Researcher: The target is a bacterial MoaD/ThiS family protein: MSRNGVTLKFYGPWQRAAGVEELFMPQDGVTTVRCLLKKLEARCGEEFSSHGEGLVCLYDSEKGPRALDLDEEILPGSTILFLGIVESG

The starting nanobody is: QWQLVESGGGLVQAGGSLRLSCTASGFTLRIYLMGWYRQTAGNEREWVAFISSGGDTIYADSVKGRFTISRDNAKNTVYLQMNSLKPEDTAVYYCAALVRRGGFQYHWGQGTPVTVSS

Modeller: Every structure, gain, loss and tie here is a computational estimate, not a measurement.

Researcher: With each chain numbered sequentially, the first round is binder mutation I31->L. Is it affinity-enhancing, affinity-reducing or affinity-neutral?

Modeller: Affinity-neutral, as predicted. In CDR1, I31 has no steady target contact, and its isomer leucine only grazes target I85 and V86. Framework W47 loses contact with target K63. The starting design remains the incumbent.

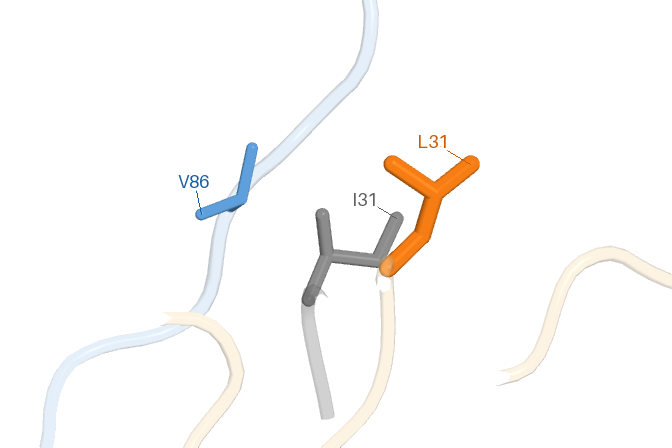
I31->L near target V86, with the old side chain gray, the new one orange and target residues blue. Dashes in these pictures mark polar contacts in a single prediction; the text goes by what most predictions agree on, which may be fewer bonds.

Researcher: Does the L98->D/R100->Y/R101->K variant bind more tightly than the incumbent?

Modeller: No, about as tightly in the model, so it is set aside. In CDR3, position 98 stays out of contact, 100 loses a faint touch on target G54, and 101 gains one on target A67. Such marginal involvement may explain why changing the charge matters little.

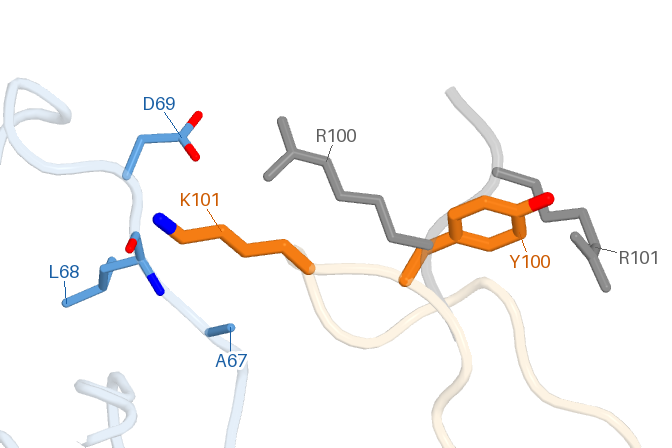
R100->Y and R101->K near target A67, L68 and D69, with the old binder laid onto the new pose.

Researcher: Does S53->E/D56->V/F104->M raise, lower or preserve binding?

Modeller: It raises predicted binding and becomes the incumbent. In CDR2, position 53 gives up a slight contact with target G84, while valine replaces aspartate against target Y11. In CDR3, methionine rests on target A67 as phenylalanine did. The gains lie elsewhere: binder L33 meets target P65, binder Y37 meets target K63, and binder W47 hydrogen-bonds to the backbone of target S61. This round cannot separate the three mutations.

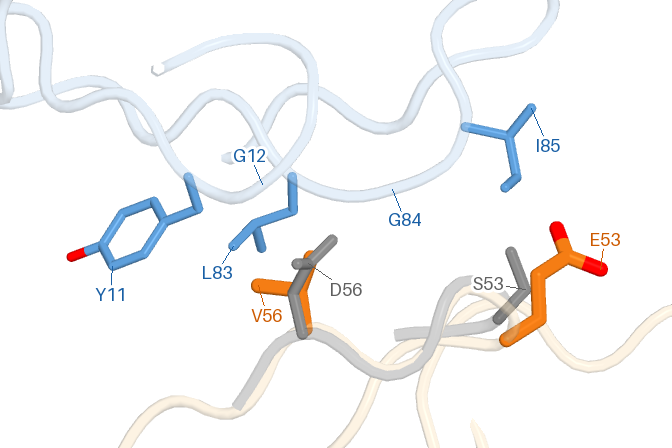
D56->V and S53->E near target Y11, G84 and I85, with the old binder laid onto the new pose.

Researcher: After E53->S, how well does the nanobody bind?

Modeller: Probably far less well, so glutamate stays. Binder E53 has no steady target contact, yet with serine the complex cannot be placed reliably. Glutamate appears to matter in this background, for reasons the contacts don't reveal.

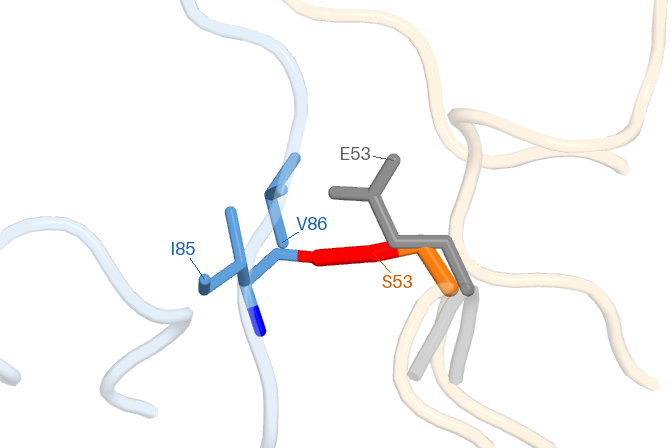
E53->S near target I85 and V86.

Researcher: How would you categorise Y32->H/G54->N/V56->L?

Modeller: As affinity-reducing in the prediction, so it is dropped. Binder Y32 brushes target E53 and L55, while histidine brushes only L55. Asparagine at 54 adds faint contacts with target G84 and I85, and leucine at 56 reaches target G12 as well as Y11. The added contact brings no net benefit, and no single culprit is evident.

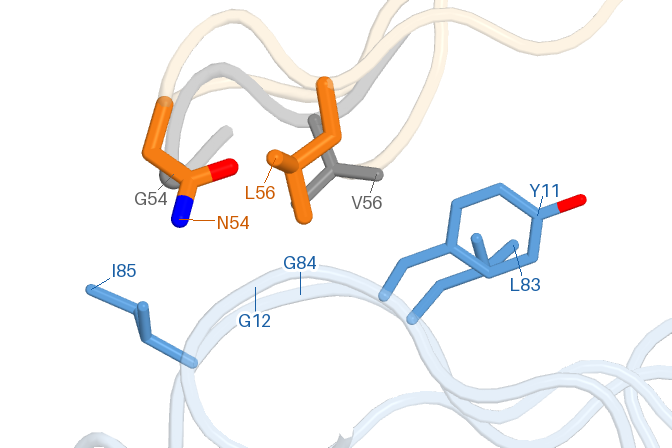
V56->L and G54->N near target Y11, G12, G84 and I85.

Researcher: Does V56->S bind more tightly than the incumbent?

Modeller: No, it is expected to bind about as tightly, and valine stays. Both side chains lie against target Y11, suggesting that this contact doesn't require a hydrophobic residue.

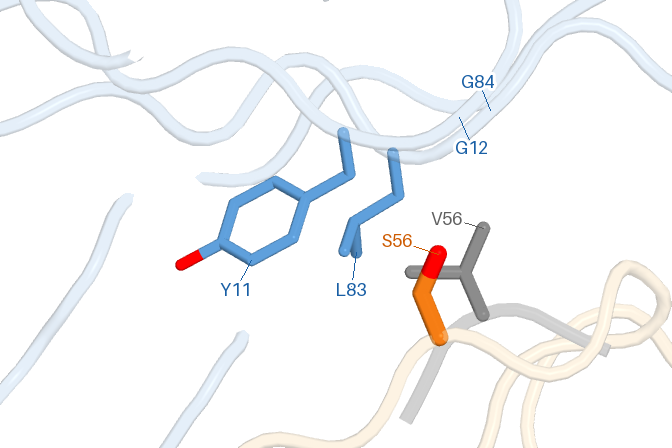
V56->S near target Y11, G12, L83 and G84.

Researcher: Does I58->V raise, lower or preserve binding?

Modeller: It lowers computed binding, so isoleucine is kept. I58 in CDR2 spans target Y11 and P65, whereas valine, one carbon smaller, reaches only Y11. Binder L33 also loses target P65, and binder W47 loses target E62. Isoleucine probably fills this nonpolar patch better.

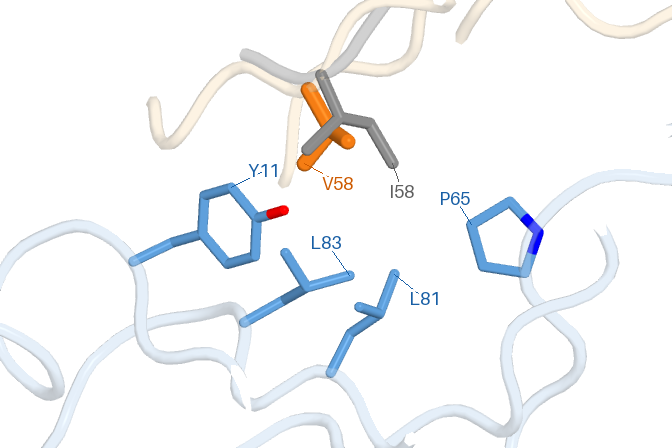
I58->V among target Y11, P65, L81 and L83.

Researcher: How well does the nanobody bind after G54->M?

Modeller: Probably about as well as before, so glycine remains. It has no steady contact here, while methionine lies against target P13 and I85, and binder Y37 loses target K63. The extra hydrophobic contact yields no evident gain.

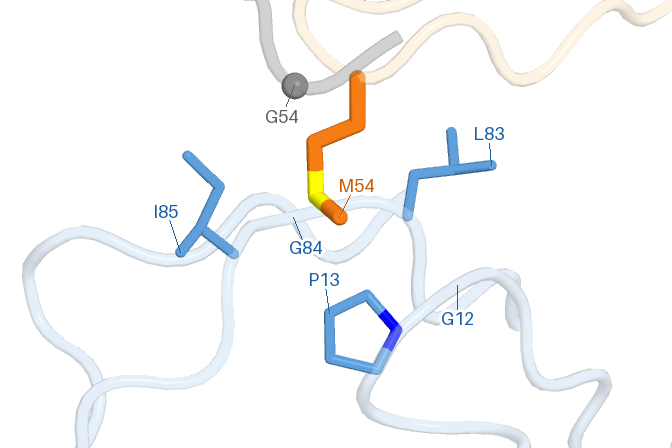
Binder G54->M near target P13, G84 and I85.

Researcher: Is M104->W affinity-enhancing, affinity-reducing or affinity-neutral?

Modeller: Affinity-enhancing by prediction, and it becomes the incumbent. Methionine contacts only target A67. Tryptophan covers target L55, A67 and L68 and hydrogen-bonds to the L68 backbone. Its broad ring and NH donor plausibly suit a nonpolar surface bordered by exposed backbone, outweighing binder Y37's lost contact with target K63.

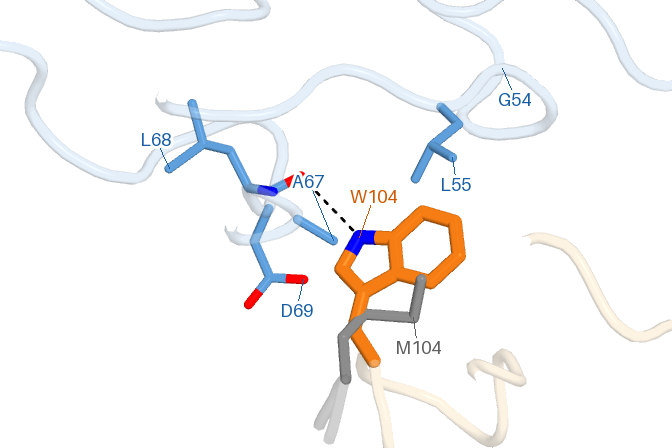
M104->W near target L55, A67 and L68.

Researcher: Does the F50->I variant bind more tightly than that?

Modeller: Yes, more tightly in the model, and it is carried forward. Phenylalanine in CDR2 sits against target P65, which isoleucine only skims, and binder I58 loses P65 too. These reduced contacts don't explain the improvement.

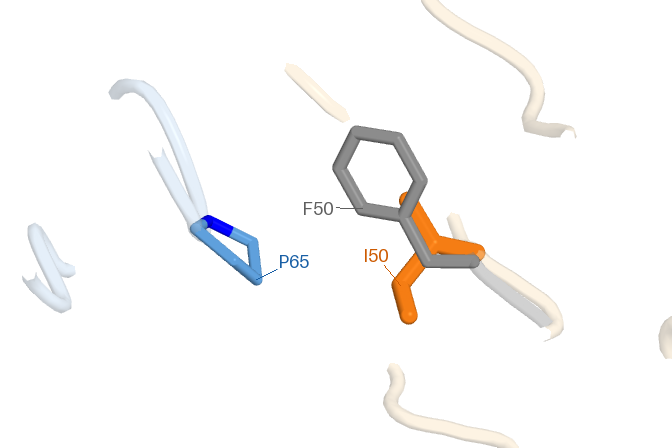
F50->I beside target P65.

Researcher: What does L29->S/E53->S/V56->D do to binding?

Modeller: It raises predicted binding, giving a new incumbent. Position 29 has no steady contact before or after. Serine at 53, unlike glutamate, hydrogen-bonds to the backbone of target V86. Aspartate at 56 keeps target Y11 and bonds to the backbone of target G84, as do binder S52 and the backbone of binder G54. Binder Y32 also gains target I85.

Short polar side chains seem well suited to this target loop's backbone. Yet E53->S alone fares very badly in the earlier background, so its effect evidently depends on the surrounding sequence.

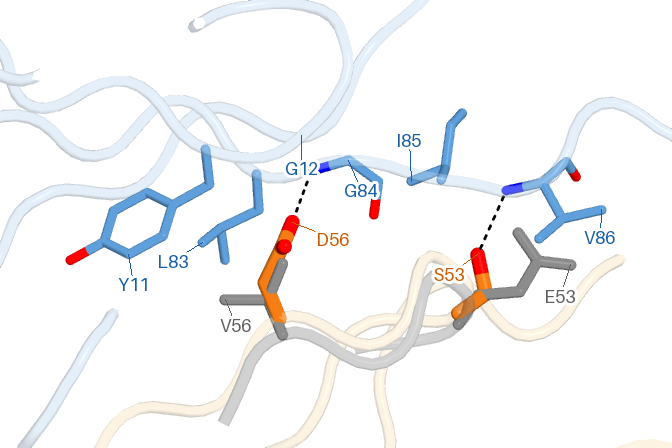
V56->D and E53->S near target Y11, G84, I85 and V86.

Researcher: After Y32->F, how well does it bind?

Modeller: Probably about as well, and tyrosine is retained. Removing the hydroxyl loses the contact with target L55 but leaves the ring on target I85, so the hydroxyl looks dispensable.

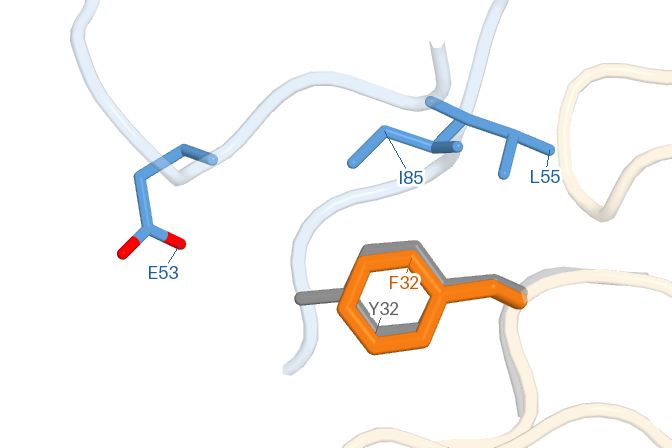
Y32->F near target E53, L55 and I85.

Researcher: How would you categorise R30->T/I58->W/W104->Y?

Modeller: As strongly affinity-reducing in the prediction, so the incumbent stands. Threonine settles on target I85, where arginine grazed I85 through S88. Tryptophan at 58 keeps target L81 and L83 but trades Y11 for Y59 and P65. Tyrosine at 104 keeps target L55 and A67 but loses the L68 hydrogen bond.

Binder Y32 and W47 gain bonds to the backbones of target E53 and E62, respectively. However, W47 loses target Y59, and binder S52 and G54 lose their bonds to target G84. Bulk at 58 may displace CDR2, though the mutations' effects can't be separated.

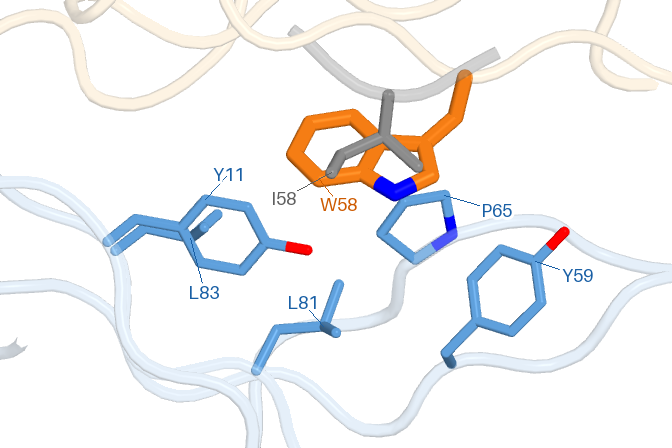
I58->W among target Y11, Y59, P65, L81 and L83.

Researcher: Does D56->V bind more tightly than the incumbent?

Modeller: No, less tightly as modelled, so aspartate stays. Valine still touches target Y11, but its side chain cannot hydrogen-bond to target G84. Binder S52, S53 and G54 lose their bonds to that loop too, although binder W47 gains target E62. This suggests that D56 supports the whole network.

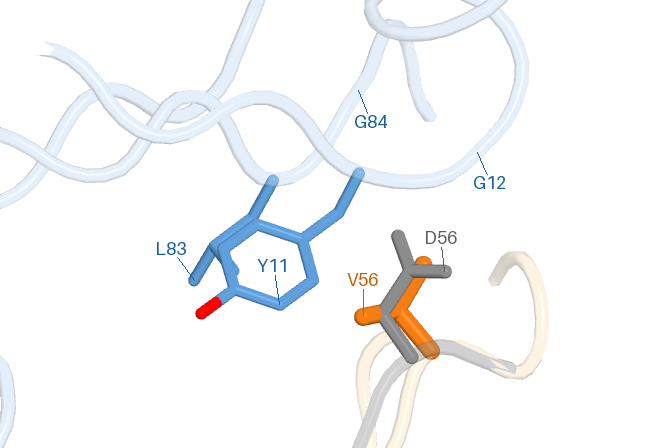
D56->V near target Y11, G12, L83 and G84.

Researcher: Does I50->F/V99->T/R101->D raise, lower or preserve binding?

Modeller: It preserves expected binding and is not adopted. Either residue at 50 now rests on target P65, while 99 and 101 make no steady contact in either form. Binder W47 gains target E62, and W104 hydrogen-bonds to target D69. Isoleucine's earlier advantage may depend on context or be offset by the accompanying mutations.

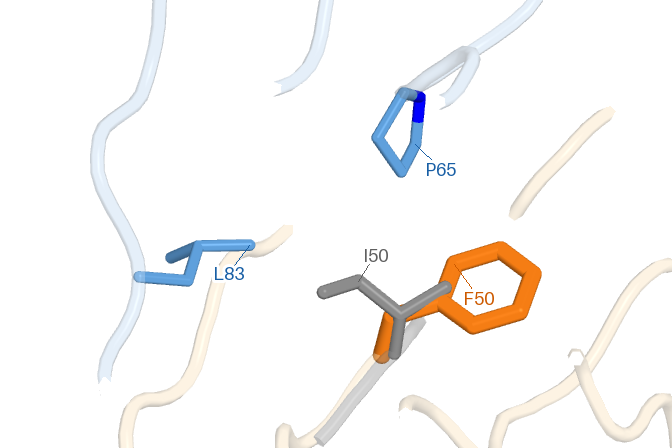
I50->F near target P65 and L83.

Researcher: How well does the nanobody bind after G54->F?

Modeller: Probably less well, so glycine is kept. Glycine makes a backbone-to-backbone hydrogen bond with target G84, whereas phenylalanine lies against target P13, G84 and I85. Binder D56 switches its bond from target G84 to G12, and W104 gains target G54, but binder S52 and S53 lose their bonds to the target loop. The ring likely prevents the close approach that the network needs.

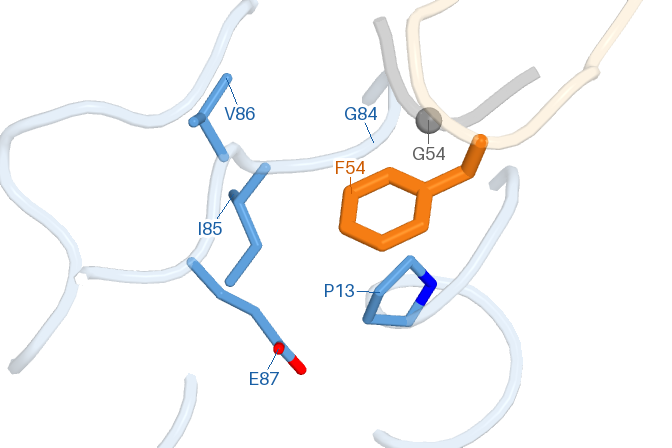
Binder G54->F near target P13, G84, I85 and V86.

Researcher: Which design comes out best overall?

Modeller: The incumbent that emerges from L29->S/E53->S/V56->D: QWQLVESGGGLVQAGGSLRLSCTASGFTSRIYLMGWYRQTAGNEREWVAIISSGGDTIYADSVKGRFTISRDNAKNTVYLQMNSLKPEDTAVYYCAALVRRGGWQYHWGQGTPVTVSS

It is predicted to bind far better than the start, with a confidently modelled interface. Its net mutations are L29->S/F50->I/F104->W. Binder S53 and D56 are the original residues, now making hydrogen bonds absent from the starting model.

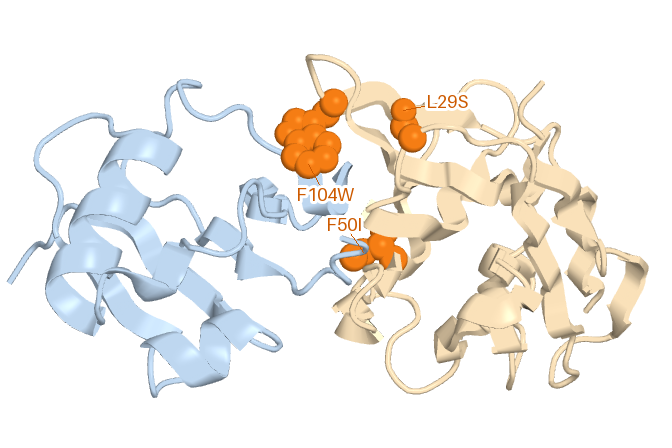
The final complex, with the target pale blue, the binder pale orange and side chains that differ from the start as orange spheres.

Researcher: What does this target want from a binder?

Modeller: The predictions favor a compact, polar CDR2 turn, with S52, S53, G54 and D56 bonding to the backbone of target G84 and V86. Beside it, they favor isoleucine at 58 against target Y11, L81 and L83, and a hydrophobic residue at 50 on target P65.

They also favor tryptophan at 104, covering target L55 and A67 and bonding to the L68 backbone. Framework W47, never varied, similarly combines packing on target Y59 and K63 through P65 with a bond to the S61 backbone. An aromatic ring at binder 32 meets target I85, binder L33 meets target L55, and binder R100 forms a salt bridge with target D69.

The predictions argue against shrinking 58 and, less certainly, against enlarging it. Once the CDR2 hydrogen bonds are in place, they also disfavor bulk at 54 or valine at 56, even though both are tolerated before that network forms.